The target is ribosomal protein L31e from Blastocystis: MENQRKELTPITREYTIRLSKFSHKVCYKRRAPRCMAMIRKFAQTAMCTEDVRIDPTVNKYVWSKGIHAVPARIRVRMQRLAEDVEGESKHFYTVVEVLNVPHFHGLKTIVSNQ

The starting design is a minibinder of 74 residues: GKSKAEIKREIRIKAFRYLLFIAWANEEIFEEFKKDVIVVMRKKGFSEKEIKDFLEEVEEAKEKLLREEEEENQ

Predicted starting complex, target first:
């Protein structure tokens, strides 16, 4: 858990996440749920928000090879957005969406400020 | 046993290790967060030896996992 105080701003980043690291030595039925949990943890860590809202397409992608296999990698867009909460400072959350790419080789993290 | 300060340091080390494990899902993020962890460890009073030992443990854990993956693929 990060202990530093930072002023959050809206930002959009694209990441490639290696899911194979999260499913190593995990029984078949728990691989996809574990990968979903770890994608959430990755987003929380990378975007510094506890509130992560994962688009249903991500879950569909993670389960796309059935219960016996999880895709080795996933490309995602993570958007950190603000919403107004009355009587409080802005609440930041992150939306995670799958990006369809033909291959993962050479893809780098992409950052877009808003 | 352990003092409150020792317990707090242990919790920090475990949190740093977990953070880097999560970040290792993307090598660019791993390298970025490793730099950040080093900075935070210095601010929290960890010695350079403690930081070096921690980083060696992290690299050893990564190497072990990579070796195990290679063995499974053979």
């Amino acid at each position: 858990m990060e202990n530093q105080r930072k002023e959050l701003t809206p930002i959009t980043r694209e990441y490639t996440i290696r899911l194979s690291k999260f499913s190593h030595k995990v029984c078949y039925k728990r691989r996809a749920p574990r990968c979903m949990a770890m994608i959430r943890k990755f987003a929380q860590t990378a975007m510094c928000t506890e509130d992560v809202r994962i688009d249903p397409t991500v879950n569909k992608y993670v389960w796309s090879k059935g219960i016996h296999a999880v895709p080795a990698r996933i490309r995602v867009r993570m958007q950190r957005l603000a919403e107004d909460v009355e009587g409080e400072s802005k609440h930041f959350y992150t939306v995670v969406e799958v990006l369809n790419v033909p291959h993962f080789h050479g893809l780098k993290t992409i950052v877009s400020n808003q | 046993g352990k003092s409150k300060a020792e317990i707090k340091r242990e919790i920090r080390i475990k949190a740093f290790r977990y953070l880097l494990f999560i970040a290792w899902a993307n090598e660019e993020i791993f390298e970025e967060f490793k730099k950040d962890v080093i900075v935070v460890m210095r601010k929290k009073g960890f010695s350079e030896k403690e930081i070096k030992d921690f980083l060696e443990e992290v690299e050893e854990a990564k190497e072990k996992l990579l070796r195990e993956e290679e063995e499974e693929n053979q």

The site centres on a largely hydrophobic patch formed by target residues Y15, F22, M38, F42 and T45. Beside it, a target strand offers backbone hydrogen bonds at T16 and R18, and the surrounding surface carries the positive side chains of R18, K21, K25 and K41, along with polar H24 and T109. The binder meets the patch and strand with the end of helix 1, a short loop and the start of helix 2, while helix 3 reaches target K21, H24 and K25.

All structures and binding effects described here are computed predictions rather than measurements. Each variant is made from, and compared with, the best design so far, called the current lead.

## Variant 1: position 68

Changing E to L at position 68 is predicted to be harmful. On helix 3, the glutamate rests against target H24 and forms a salt bridge with target K25. With leucine, the binder has no reliable placement. A purely hydrophobic side chain probably suits this polar edge poorly, and the starting design remains the current lead.

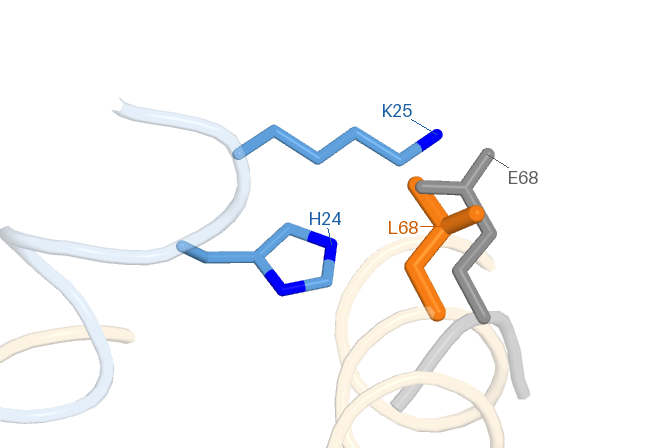
E to L at position 68 is overlaid on the earlier pose, with the old side chain gray, the new one orange, and target H24 and K25 blue. Only one of the repeated predictions is pictured each time, with dashes for its possible hydrogen bonds; the description keeps to bonds found in a majority of the models.

## Variant 2: position 27

E to K at position 27 is predicted to be harmful. The glutamate, at the start of helix 2, makes a salt bridge with target R18. Lysine puts a positive charge beside that arginine, and repulsion may be why the modelled complex becomes uncertain. The binder keeps E27.

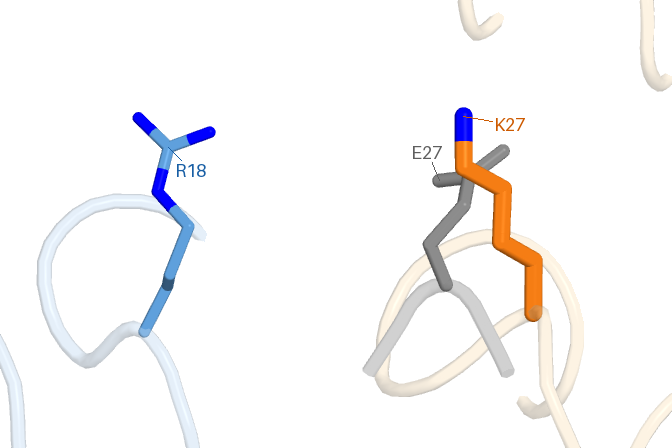
E to K at position 27 is shown with target R18.

## Variant 3: position 28

The prediction for E to M at position 28 is a harmful one. This helix 2 glutamate hydrogen bonds to both the backbone and the side chain of target T109. Methionine has similar reach but lacks the oxygens that accept those bonds, which may explain why no dependable pose emerges. The change is dropped.

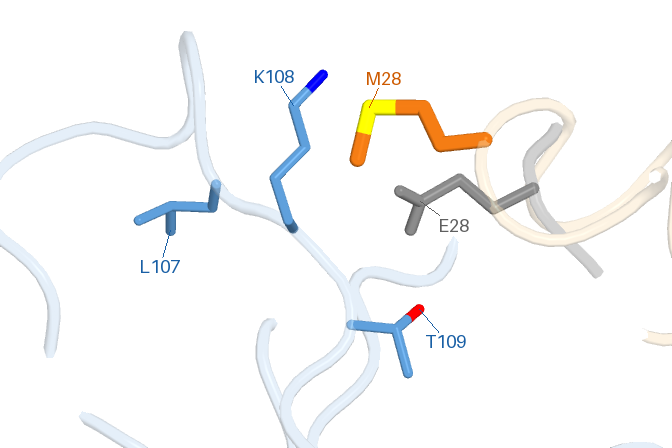
E to M at position 28 appears beside target L107, K108 and T109.

## Variant 4: position 28

E to W at position 28 is also predicted to be harmful. The carboxylate that bonds to target T109 is gone, and the binder's placement is again unclear. Since neither a flexible hydrophobic chain nor a large ring substitutes for it, the position appears to need a good hydrogen bond acceptor. Binder E28 stays.

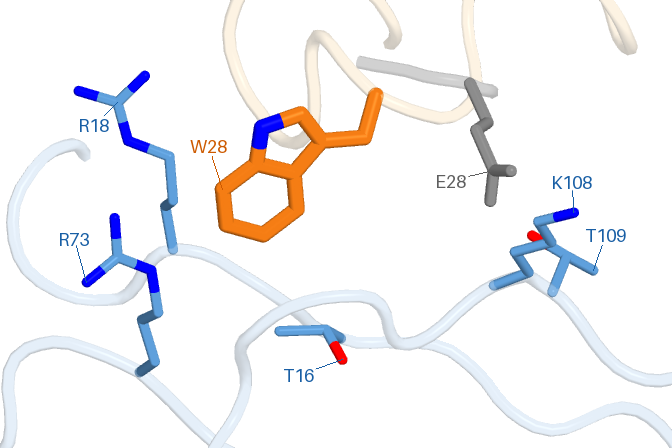
E to W at position 28 is drawn among target T16, R18, R73, K108 and T109.

## Variant 5: position 44

Changing K to Y at position 44 is predicted to be harmless, leaving the design about level with the current lead. Neither residue holds a lasting contact with the target from this part of helix 2, so even very different chemistry seems to matter little. The change is not carried forward.

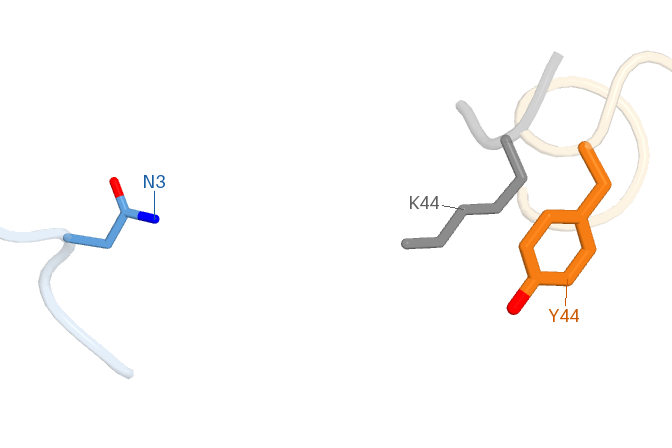
K to Y at position 44 is shown with target N3.

## Variant 6: position 33

F to K at position 33 is predicted to be helpful. The helix 2 phenylalanine lies against target T45. Lysine preserves that contact and adds a hydrogen bond to the T45 backbone, while binder Y18 gains contact with target K41. Lysine plausibly fits because its carbon chain can pack while its amino group reaches a backbone carbonyl. This variant becomes the current lead.

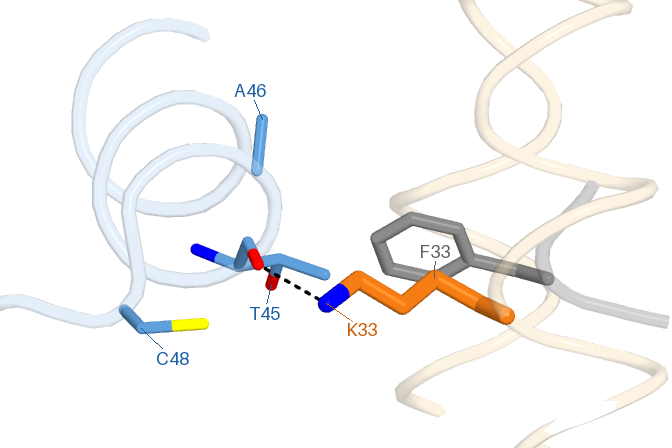
F to K at position 33 appears with target T45, A46 and C48.

## Variant 7: position 24

A harmful effect is predicted for W to Q at position 24. Near the end of helix 1, tryptophan leans on target K21 and bonds through its backbone to target R18. Glutamine touches target F22 instead, and the binder shifts.

Binder Y18 moves from target K41 to T45, and binder F21 picks up target K41 and F42, but binder I22 loses target K41 and binder L65 loses target H24. The broad ring may help set the binder's orientation, and it is retained.

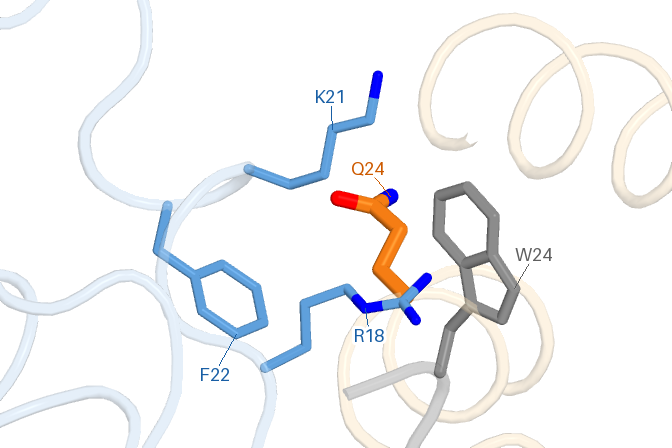
W to Q at position 24 is shown with target R18, K21 and F22.

## Variant 8: position 25

A to L at position 25 is predicted to be harmful. Alanine closes helix 1, tucked against target F22 and F42, with a backbone-to-backbone hydrogen bond to target R18. The leucine variant cannot be placed with confidence. Such a close approach of the main chains probably leaves little room for a larger side chain, and alanine stays.

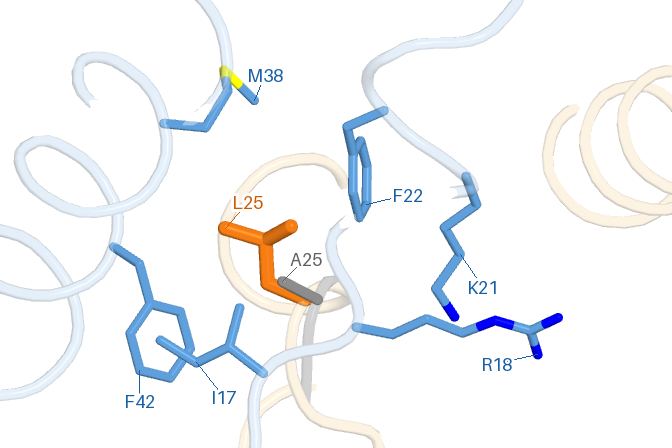
A to L at position 25 is drawn among target I17, R18, K21, F22, M38 and F42.

## Variant 9: position 26

Changing N to Y at position 26 is predicted to be very harmful. From the loop between helices 1 and 2, asparagine hydrogen bonds to the backbone of target T16 and touches target F42. Tyrosine yields no trustworthy pose, likely because its long, rigid side chain cannot reproduce that short-range bond. The current lead is unchanged.

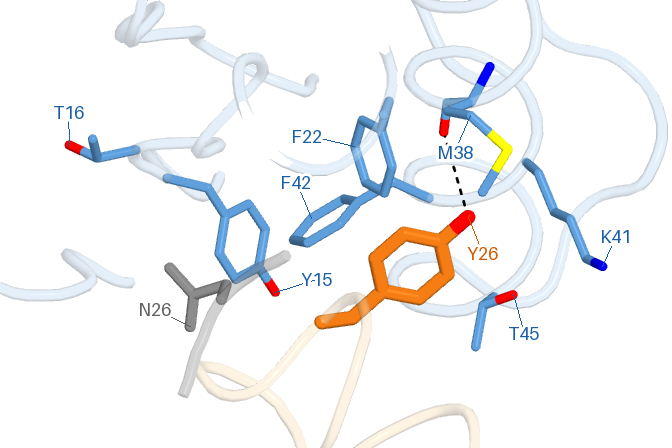
N to Y at position 26 appears with target residues including Y15, T16, F22 and F42.

## Variant 10: position 43

K to R at position 43 is predicted to be harmless but brings no clear gain. The helix 2 lysine only grazes target E2, and arginine finds no persistent partner. An exchange that preserves charge outside the main interface would be expected to do little. Lysine is kept.

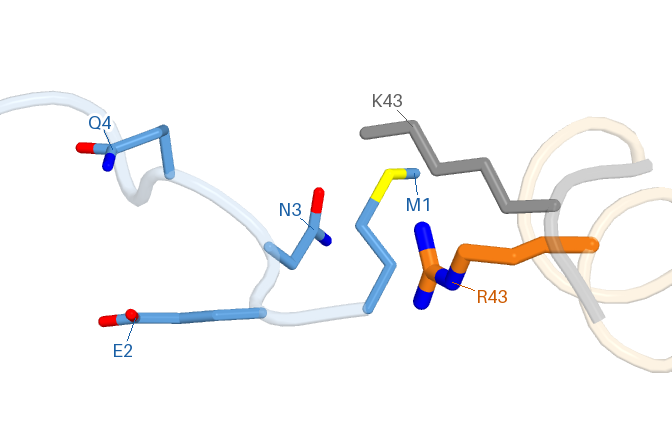
K to R at position 43 is shown with target M1, E2, N3 and Q4.

## Variant 11: position 26

For N to W at position 26, the predicted effect is harmful. The amide that bonds to target T16 and sits against target F42 gives way to a bulky ring, and the binding arrangement becomes uncertain. Together with tyrosine, this suggests that the loop needs a compact polar residue despite its aromatic neighbours on the target. Asparagine remains.

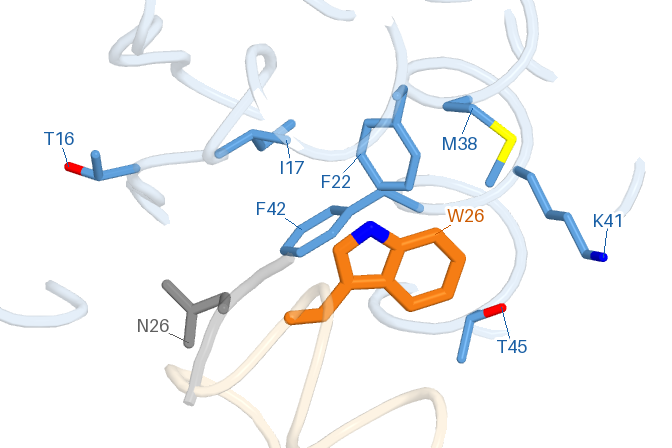
N to W at position 26 is drawn with target residues including T16, I17, F22 and F42.

## Variant 12: position 21

F to E at position 21 is predicted to be harmful. In the current lead, this helix 1 phenylalanine meets target F22, whereas glutamate makes no sustained contact. The likely cost is trading nonpolar cover for a charge that prefers water, so a positively charged target need not reward an acid everywhere. The change is set aside.

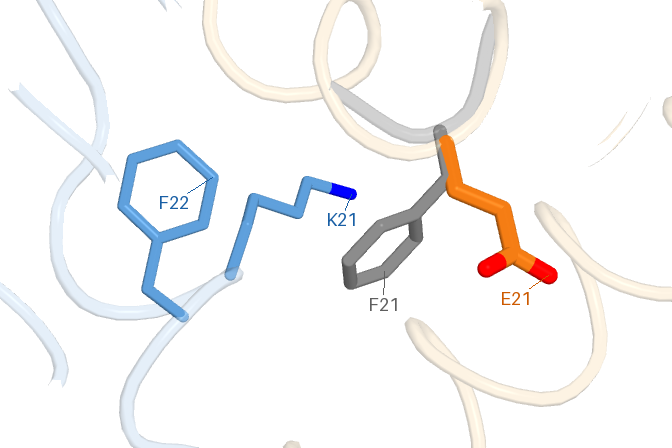
F to E at position 21 appears beside target K21 and F22.

## Variant 13: position 29

A helpful effect is predicted for I to V at position 29. Both residues reach from helix 2 to target Y15, F42 and A46, so the contacts do not explain the gain. Valine, one carbon smaller, may simply fit more easily. This variant, which also carries binder K33, becomes the current lead.

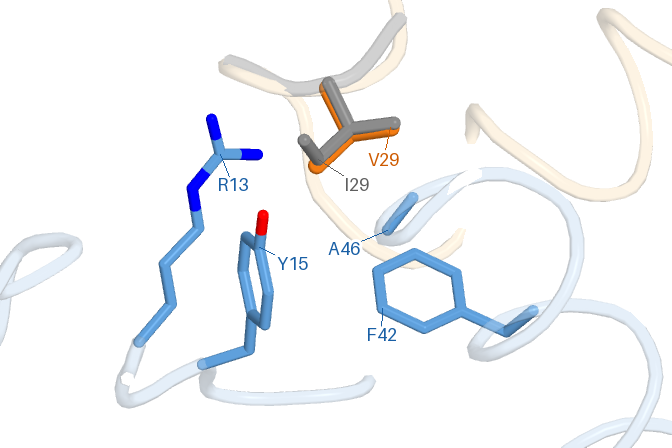
I to V at position 29 is shown with target R13, Y15, F42 and A46.

## Variant 14: position 24

Made on the new lead, W to Q at position 24 is again predicted to be harmful. Glutamine keeps tryptophan's contact with target K21, adds target F22 and bonds through its backbone to target R18, yet the binder moves once more.

Binder Y18 and F21 rearrange as in variant 7, while binder L19 loses target T45 and binder I22 loses target M38. Local gains apparently fail to offset the disturbance along helix 1, and tryptophan stays.

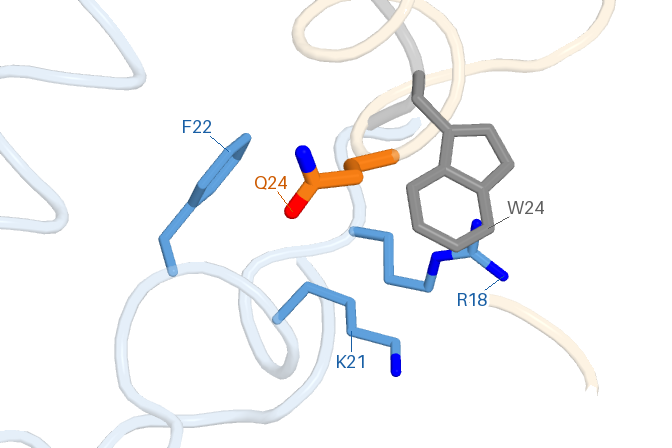
W to Q at position 24 is drawn beside target R18, K21 and F22.

## Variant 15: position 65

L to V at position 65 is predicted to be helpful. Both residues touch target H24 from helix 3, and the differences lie elsewhere. Binder E69 gains a salt bridge with target K21, and binder E68 trades its salt bridge with target K25 for packing against it. Binder F21 loses target F22, and binder V29 loses target A46.

The shorter side chain may let helix 3 settle more favorably, although these mixed shifts give no clear cause. The change joins the current lead.

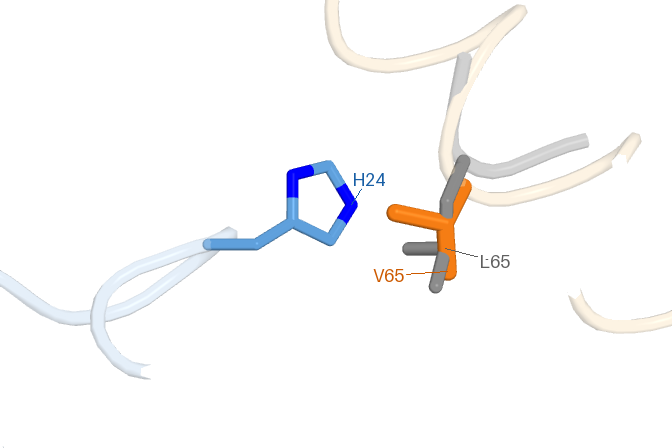
L to V at position 65 appears with target H24.

## Variant 16: position 22

Changing I to A at position 22 is predicted to be severely harmful. The helix 1 isoleucine spans target K41 and F42, but alanine reaches only K41, probably leaving a gap over the hydrophobic patch. Binder Y18 gains target M38 and binder E68 gains target H24, while binder K64 comes close to the like charge of target K25. Isoleucine is retained.

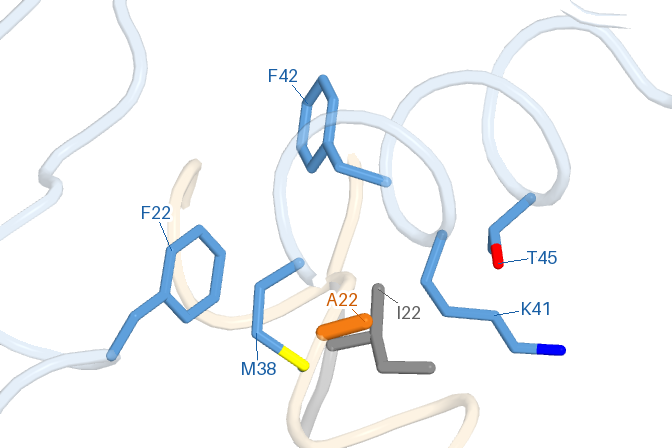
I to A at position 22 is shown among target F22, M38, K41, F42 and T45.

## The final design

The best design overall is variant 15, which combines F to K at position 33, I to V at position 29 and L to V at position 65. It is predicted to be far better than the start, and its interface is modelled with confidence.

Its sequence is: GKSKAEIKREIRIKAFRYLLFIAWANEEVFEEKKKDVIVVMRKKGFSEKEIKDFLEEVEEAKEKVLREEEEENQ

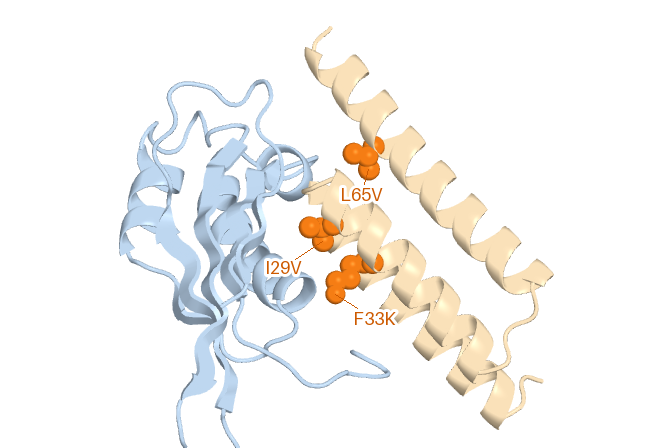
The whole final complex shows the target in pale blue and the binder in pale orange, with side chains that differ from the start as orange spheres.

## What this target wants

The predictions favor closely fitted nonpolar side chains around target F42: a substantial one such as isoleucine at binder position 22, alanine at 25, and valine over isoleucine at 29. Tryptophan is preferred to glutamine at 24, against target K21. Phenylalanine is preferred to glutamate at 21, although its contact does not persist in the final design.

Around this core, they favor specific polar partners: binder N26 for the target T16 backbone, binder E27 for target R18, binder E28 for target T109, and binder K33 for the target T45 backbone. On helix 3, the favored arrangement is a compact valine at 65 beside target H24, with glutamates at 68 and 69 facing target K21, H24 and K25. Binder positions 43 and 44 appear indifferent to the changes tried.

The predictions argue against adding bulk at binder position 25, reversing the charge at 27, or putting hydrophobic residues in place of the glutamates at 28 and 68. Above all, they argue against shrinking position 22 to alanine or placing an aromatic ring, especially tyrosine, at position 26.